A binder at this site had to cover exposed nonpolar side chains while also satisfying the charged groups, amides and backbone atoms beside them. The site lay on a largely helical surface of a Rap1a/Tai family immunity protein from Rhodocyclales, and the sequence used may represent one domain.

Target: MNLNGVDFLAAWTHTEPAIRERAQLYLLGVMDASEGRAWCSYSRAKSITLHELVFASLRKTSPARLQQRASLLIESALRSSLPCKVKT

Starting antibody Fv: VH: EVQLVESGGGVVQPGGSLRLSCAASGFTFDYSFESWIRQAPGKGLEWVSGIISDYDFIYYRDSVKGRFTISRDNSRKTLYLQMNSLRAEDTAVYYCARRELYDFVSPLEVYWGQGTTVTVSS VL: DIVMTQTPLSLPVTPGEPASISCRSNQDLLDGDGSNYLEWYLQKPGQSPRLLIYKASNRASGVPDRFSGSGAGTDFTLRISRVEAEDVGVYYCMQDNQTPLTFGQGTKVDIK

Predicted complex (target, then binder):
């Protein structure tokens, strides 16, 4: 499914716990798939800290950007806080 | 035709309150970012607050947080700004604006109202 | 907050001549989608603002092709290839990368 940032953030903040859990699993999937590639690394922060970093970043993200694919926004948020080493 | 009409401006003493309204018509989309942007006399534009229509995601600039409340009545297609504890620095023309939140091939459209004037003066 | 700085603040022009306005941000406006989230607006005298350019270089609906935007990252330019009398007003850049949304100070374009 193509999930945009607005819908992802809405699911993550939904009143129903089952809906929030789906958003958290999506987040975990993106983190697992992108760790070491887009951001580095699980060894630098606990899972709860990583979730808080992503949430804070998405809440500041402009609505224009929030309409992008949620996975790209999650990667950008993690990269901003936990960049991989810069070679240049 | 898409129209936004602001109302509710006026003259009020410092510490007073006003409620601005922005009535929308001619819109075919509900997925949007609606904002209040203000312009003090002789000054530039300043974004004040915004809301994403479908999810009540609400945003404020720091200088108005706690004093202003943005809200939307979906049945009336009306955006509101409740302004409490008004200060002289809040004196401005207040515009509402609507940005459609589409990632489509069509050019972006942003609609603006004509503005309503708020004067905070003792 | 992202600070937007415009230069010049006042730009007297002669119709038929080109004009350029510079906008600089204190943070990178490029996003992971490859777009720079910068917009240009024109406020003609006595009117509400109107969107000219979005994502740094895309003209909005109904905007004449004499208007063009360029730049990336932190430095952006609006260019008017041949200024017309109807182009007078105040031009604002605005970053649409993160909240609060922020405008430059404005550039007043006026006929000499």
């Amino acid at each position: 499914m193509n999930l945009n940032g607005v819908d992802f953030l809405a699911a993550w903040t939904h009143t129903e716990p089952a809906i929030r859990e789906r958003a958290q699993l999506y987040l975990l999937g993106v983190m697992d798939a992108s760790e070491g590639r887009a951001w580095c690394s699980y060894s630098r922060a606990k899972s709860i800290t990583l979730h808080e970093l992503v949430f804070a970043s998405l809440r500041k993200t402009s609505p224009a950007r929030l309409q992008q694919r949620a996975s790209l926004l999650i990667e950008s948020a993690l990269r901003s806080s936990l960049p991989c080493k810069v070679k240049t | 035709e898409v129209q936004l009409v602001e109302s509710g401006g006026g003259v009020v003493q410092p510490g007073g309150s006003l409620r601005l309204s922005c009535a929308a018509s001619g819109f075919t989309f509900d997925y949007s970012f609606e904002s209040w942007i203000r312009q003090a006399p002789g000054k530039g534009l300043e974004w004040v607050s915004g809301i994403i229509s479908d999810y009540d995601f609400i945003y404020y600039r720091d200088s108005v947080k706690g004093r202003f409340t943005i809200s939307r009545d979906n049945s009336r297609k009306t955006l509101y700004l409740q302004m409490n504890s008004l200060r002289a620095e809040d004196t401005a023309v207040y515009y509402c604006a609507r940005r459609e939140l589409y990632d489509f091939v069509s050019p972006l459209e942003v609609y603006w109202g004509q503005g309503t004037t708020v004067t905070v003066s003792s | 907050d992202i600070v937007m700085t415009q230069t010049p603040l006042s730009l007297p022009v002669t119709p038929g001549e080109p004009a350029s306005i510079s906008c600089r941000s204190n943070q990178d406006l490029l996003d992971g989608d490859g777009s720079n989230y910068l917009e240009w607006y024109l406020q003609k005298p006595g009117q509400s603002p109107r969107l000219l350019i979005y994502k740094a270089s895309n003209r909005a609906s109904g905007v004449p092709d004499r208007f063009s935007g360029s730049g990336a990252g932190t430095d952006f330019t609006l260019r008017i290839s041949r200024v017309e009398a109807e182009d007078v007003g105040v031009y604002y850049c605005m970053q649409d990368n993160q909240t609060p949304l922020t405008f430059g100070q404005g550039t007043k374009v006026d006929i000499k």

Residues were numbered sequentially along each chain, not by an antibody convention. All structures and binding effects were computed, and experiments would be needed to confirm them.

The first mutant was light p.Asp33Glu + p.Thr99Ser. Asp33 in CDR-L1 had rested against target Gln68, and Thr99 in CDR-L3 had hydrogen-bonded to the target Lys60 backbone through both backbone and side chain. Predicted binding was weaker than for the starting design. Glu33 shifted to target Leu72, Ser99 kept only the backbone bond, and light Asp31 and Asn97 lost some contacts with target Arg65, suggesting a wider disturbance of these loops.

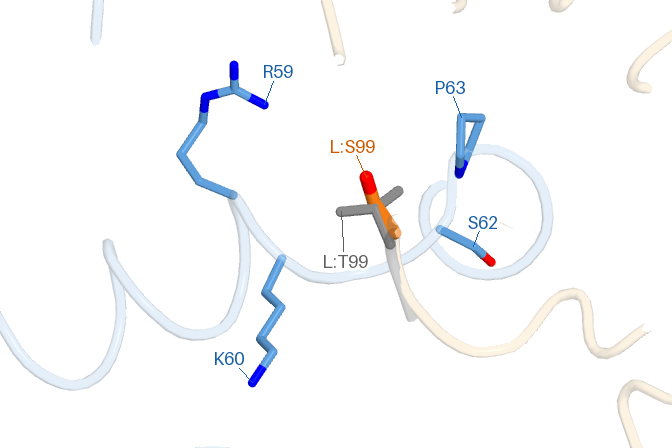
Light p.Thr99Ser is shown with the old side chain in gray, the new one in orange, and target Arg59, Lys60, Ser62 and Pro63 in blue. Throughout, dashed lines are the polar contacts of just the one model drawn; the text counts only contacts that most of the models share.

Heavy p.Tyr102Thr + light p.Asn97Glu altered both CDR3 loops. The Tyr102 backbone had bonded to target Gln67, while Asn97 had bonded to target Ser62 and Arg65. Predicted affinity decreased. The backbone bonds survived and Glu97 formed a salt bridge with Arg65, so the contacts did not explain the decline.

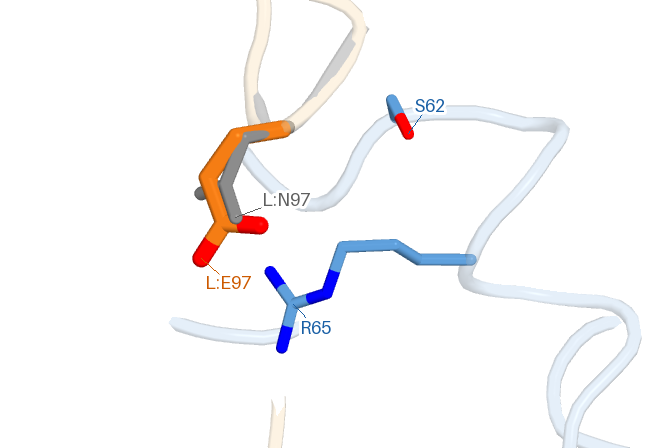
Light p.Asn97Glu is shown with target Ser62 and Arg65.

Heavy p.Tyr31Arg + p.Tyr59Glu was combined with light p.Gly32Arg + p.Tyr37Leu. The heavy tyrosines had contacted target Val6 and Pro63, respectively. Light Gly32 had grazed target Ser76, and light Tyr37 had engaged target Ala64, Arg65 and Gln68. The calculation strongly disfavored this mutant. No reliable bound arrangement emerged, possibly because so much aromatic packing was removed at once.

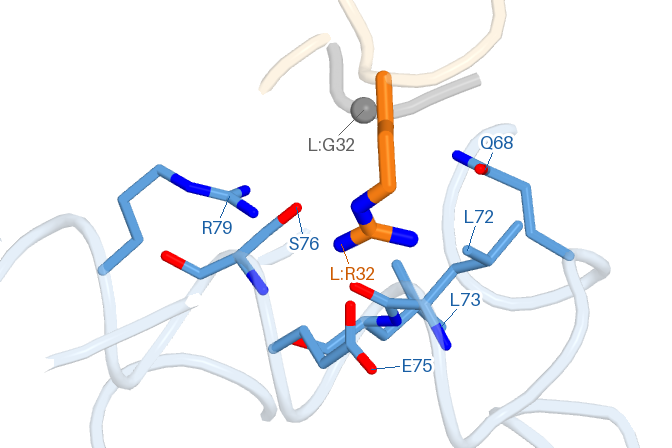
Light p.Gly32Arg is overlaid on the earlier design's pose near target Gln68, Leu72, Ser76 and Arg79.

Another mutant joined heavy p.Tyr55Arg + p.Tyr59Gln + p.Tyr102Leu with light p.Asp31Ser. Tyr55 in CDR-H2 had covered target Val6 and Ala10 and bonded to Asp7, while Tyr59 and Tyr102 had met target Pro63 and Gln67. Asp31 had formed a salt bridge with target Arg65 and a hydrogen bond with Gln68. The modelled interaction became much weaker. The complex could not be placed with confidence, leaving the responsible mutation unidentified.

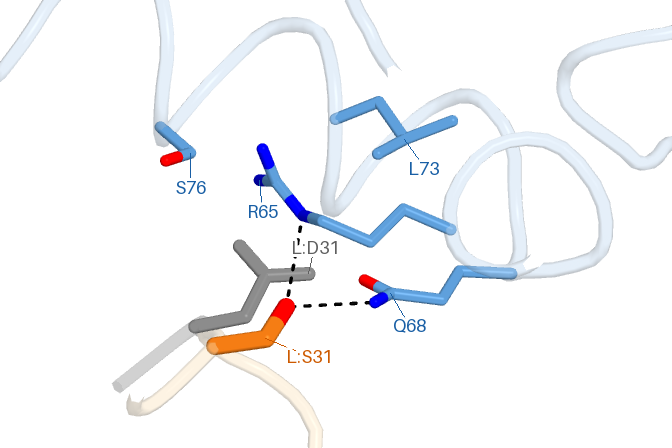
Light p.Asp31Ser appears with target Arg65, Gln68, Leu73 and Ser76.

Light p.Leu101Thr replaced a CDR-L3 leucine in marginal contact with target Ser62. The predicted effect was negative. Threonine made no consistent target contact, and the larger leucine may have helped support the loop.

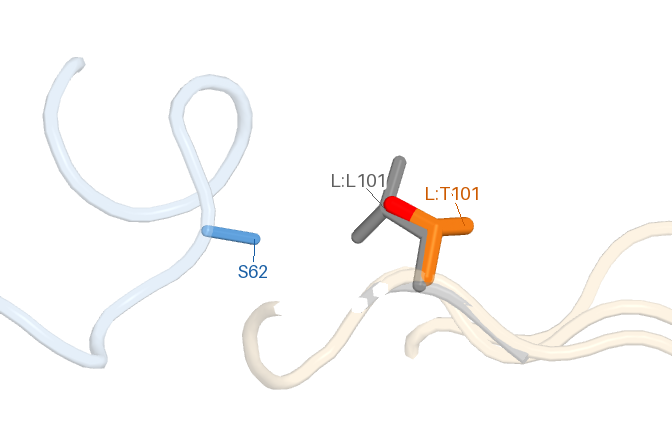
Light p.Leu101Thr is drawn beside target Ser62.

Heavy p.Ile58Thr + p.Asp103Gly changed CDR-H2 and CDR-H3 residues that had only brushed target Arg59 and Gln67, respectively. Predicted affinity increased, and this mutant became the running best. The Thr58 backbone and neighboring heavy Tyr59 now hydrogen-bonded to Arg59, whereas Gly103 stayed peripheral. Better seating of CDR-H2 was a plausible cause, although neither mutation was tested alone.

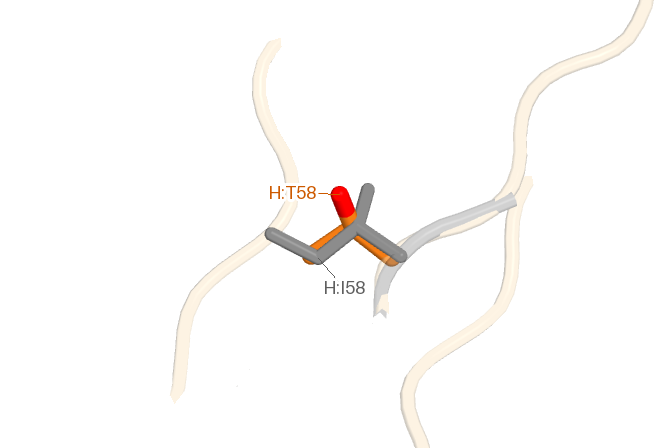
Heavy p.Ile58Thr is shown with no target residue near enough to draw.

In heavy p.Tyr31Ser + p.Tyr55Arg, both original rings had lain against target Val6, with Tyr31 also bonding to the target Pro63 backbone and Tyr55 to target Asp7. Predicted binding was essentially unchanged, and the mutations were not retained. Arg55 preserved the packing on target Val6 and Ala10 and formed a salt bridge with Asp7. This may have offset the disengagement of Ser31 and the loss of contacts from heavy Phe57 to Val6 and from heavy Tyr59 to target Arg59.

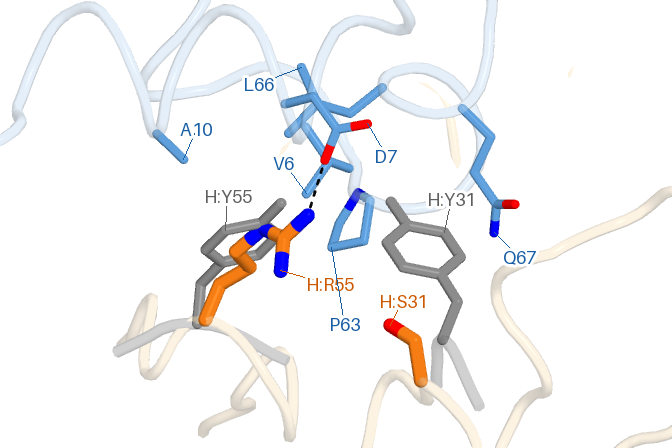
Heavy p.Tyr31Ser + p.Tyr55Arg appears with target Val6, Asp7, Ala10 and Pro63.

Light p.Asn97Phe removed an amide that had hydrogen-bonded to target Arg65. The calculation favored it, making it the running best. Phe97 kept the backbone bonds, added another to target Ser62 and lay against Arg65. A broad aromatic face probably suited the arginine better than the small amide had.

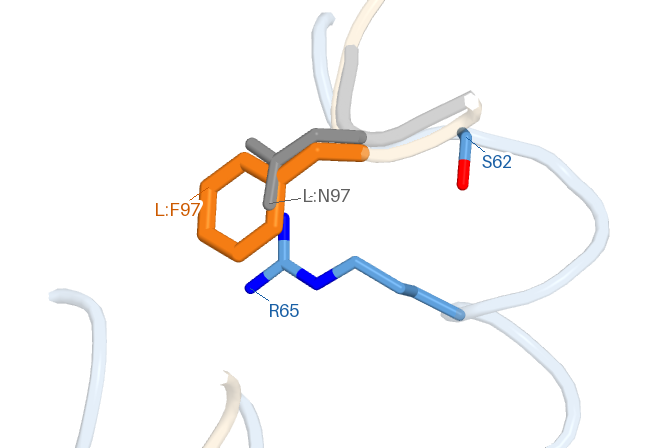
Light p.Asn97Phe is drawn with target Ser62 and Arg65.

Heavy p.Phe57Asp replaced the CDR-H2 ring covering target Val6, Leu9 and Ala10. Predicted affinity decreased sharply. Asp57 made no lasting contact, and heavy Thr58 lost its bond to target Arg59. A short, charged side chain was presumably a poor match for this nonpolar patch.

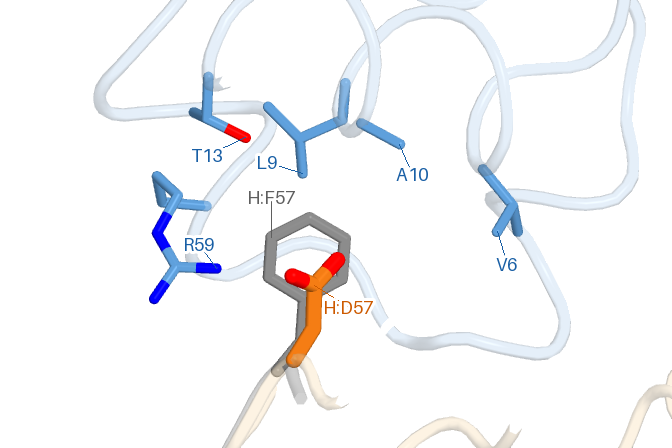
Heavy p.Phe57Asp is shown with target Val6, Leu9, Ala10, Thr13 and Arg59.

Heavy p.Ile52Pro + light p.Asp31Gly exchanged a CDR-H2 isoleucine touching target Val6 and Pro63 and the aspartate engaging target Arg65 and Gln68. The predicted effect was strongly negative. No dependable pose was obtained. Proline restricts a backbone and glycine loosens it, so either might have distorted its loop.

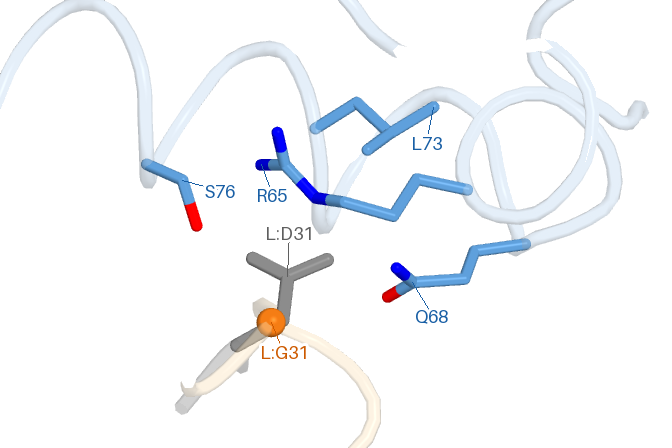
Light p.Asp31Gly is overlaid on the earlier design's pose near target Arg65 and Gln68.

Heavy p.Phe57Tyr + p.Phe104Ile was paired with light p.Phe97Gln + p.Leu101Phe. Phe57 had covered the nonpolar patch and Phe97 target Arg65, while Phe104 and Leu101 had skimmed target Gln67 and Ser62. Predicted binding was far weaker. Tyr57 hydrogen-bonded to target Thr13 and the Leu9 and Ala10 backbone, but no longer packed against Val6 or Ala10. Ile104 disengaged, Gln97 bonded to Arg65, and Phe101 met target Ser62 and Pro63. Lost packing at heavy 57 and the missing ring at light 97 may have outweighed these additions.

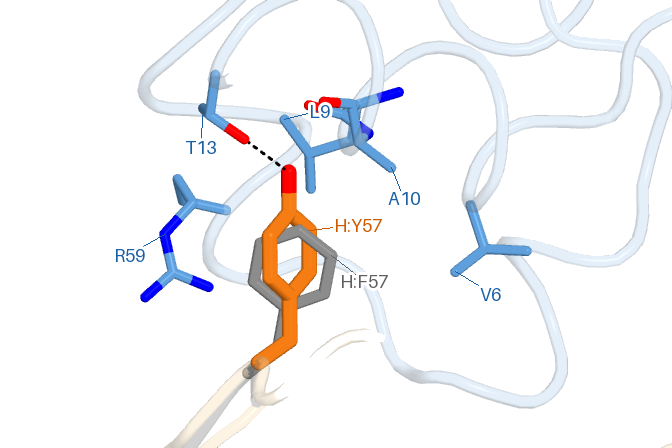
Heavy p.Phe57Tyr appears with target Val6, Leu9, Ala10 and Thr13.

Heavy p.Leu101Ile + light p.Thr99Asp changed a CDR-H3 leucine resting on target Pro63 and the threonine bonded to the target Lys60 backbone. The modelled interaction weakened. Ile101 contacted target Gln67 instead, Asp99 stayed bonded to Lys60, and heavy Phe57 lost touch with target Val6. Poorer nonpolar coverage was a possible explanation.

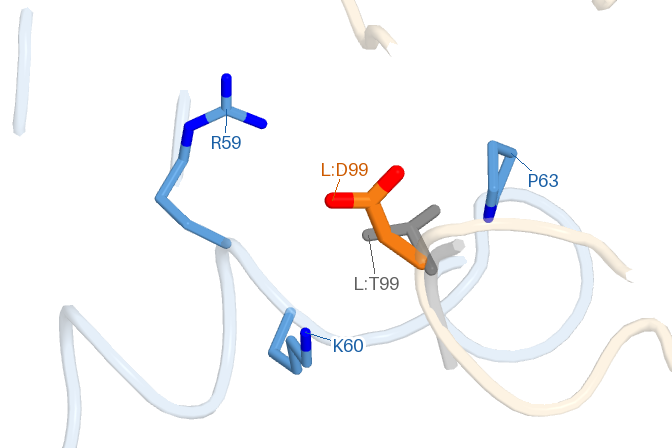
Light p.Thr99Asp is drawn with target Arg59, Lys60 and Pro63.

Light p.Phe97Leu substituted an aliphatic side chain for the ring against target Arg65. It was disfavored by the calculation. Leucine made the same kinds of contact, suggesting that the ring's size or aromaticity mattered beyond simple hydrophobicity.

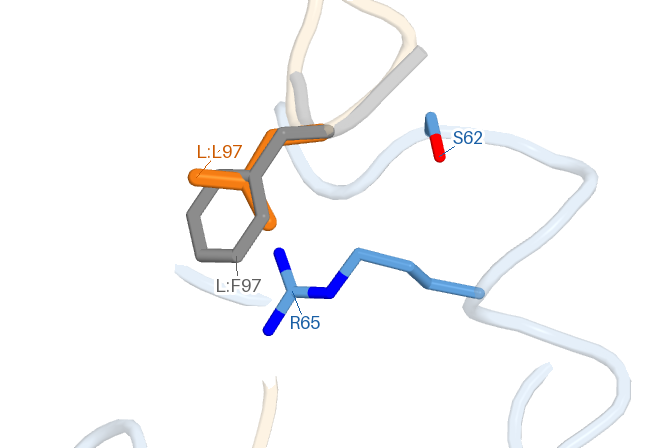
Light p.Phe97Leu is shown beside target Ser62 and Arg65.

Heavy p.Tyr102Ser accompanied light p.Gly32Pro + p.Ser35Gly + p.Gln98Asp. Tyr102 and Gly32 had lightly touched target Gln67 and Gln68, Ser35 had lacked a stable contact, and Gln98 had leaned on target Lys60. Predicted binding was stronger, and the mutant became the running best. Asp98 formed salt bridges with target Lys60 and Arg65, while the other new residues made little or no contact. Charge pairing was the likeliest reason, but its contribution was not isolated.

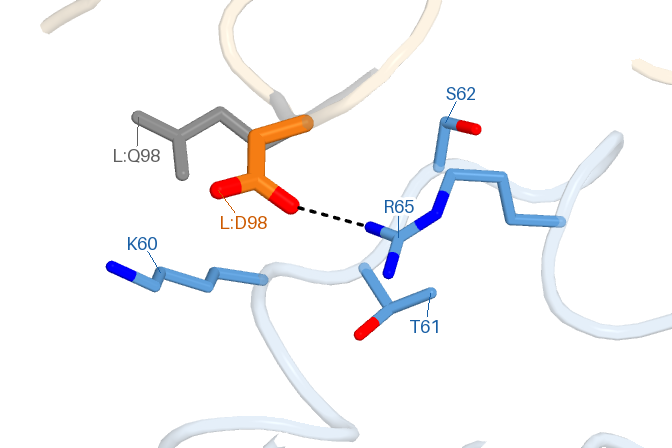
Light p.Gln98Asp appears with target Lys60, Thr61, Ser62 and Arg65.

Heavy p.Gly103Ser + light p.Asp31Ser altered a glycine just reaching target Gln67 and the aspartate paired with target Arg65. The predicted effect was neutral, and the running best stood. Ser103 made no persistent contact, and heavy Tyr31 lost its packing on target Pro63. Light Ser31 hydrogen-bonded to target Arg65 and Gln68, and the light Asp33 backbone gained a bond to Gln68, perhaps compensating for the lost salt bridge.

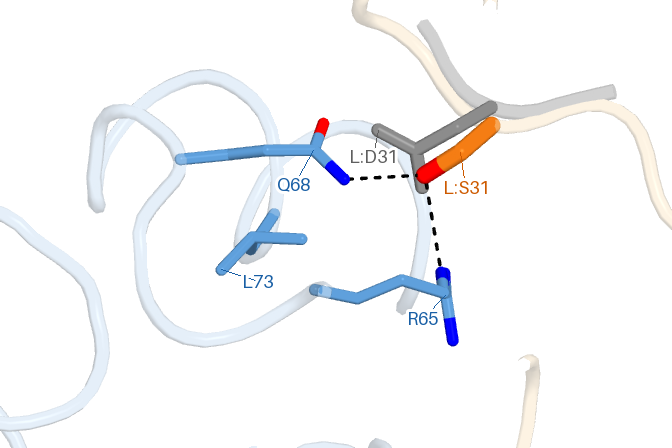
Light p.Asp31Ser is drawn with target Arg65, Gln68 and Leu73.

The best design overall carried heavy p.Ile58Thr + p.Tyr102Ser + p.Asp103Gly and light p.Gly32Pro + p.Ser35Gly + p.Asn97Phe + p.Gln98Asp. Its predicted binding was far stronger than that of the starting design, and its interface was modelled with confidence.

Final design: VH: EVQLVESGGGVVQPGGSLRLSCAASGFTFDYSFESWIRQAPGKGLEWVSGIISDYDFTYYRDSVKGRFTISRDNSRKTLYLQMNSLRAEDTAVYYCARRELSGFVSPLEVYWGQGTTVTVSS VL: DIVMTQTPLSLPVTPGEPASISCRSNQDLLDPDGGNYLEWYLQKPGQSPRLLIYKASNRASGVPDRFSGSGAGTDFTLRISRVEAEDVGVYYCMQDFDTPLTFGQGTKVDIK

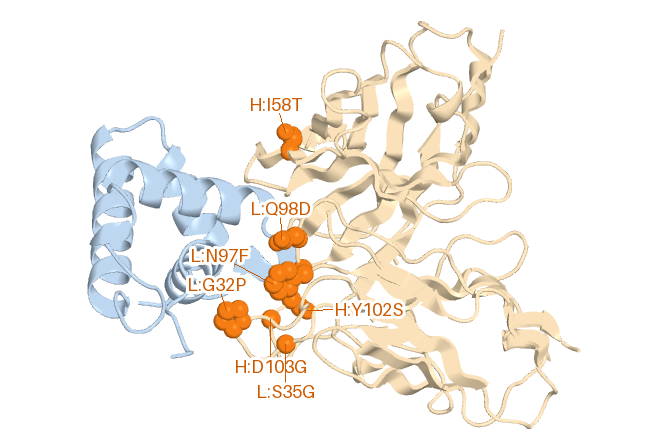
The final complex is shown with the target in pale blue, the binder in pale orange and the mutated side chains as orange spheres.

Taken together, the predictions favored nonpolar coverage by the heavy chain, with Phe57 on target Val6, Leu9 and Ala10, and heavy Tyr31, Phe33, Ile52, Tyr59 and Leu101 around target Pro63. Heavy Thr58 and Tyr59 added hydrogen bonds to target Arg59. In the light chain, the favored arrangement placed an aromatic residue at 97 against target Arg65, an acid at 98 reaching target Lys60 and Arg65, and Tyr37 on target Ala64 and Arg65, with the CDR-L3 backbone bonded to target Lys60 and Ser62. Serine at light 31 and arginine at heavy 55 were tolerated in combinations that preserved their polar contacts. The calculation disfavored aspartate at heavy 57, replacing the ring at light 97, threonine at light 101, and mutants that changed many contact residues together. Extra polar bonds did not reliably make up for lost packing.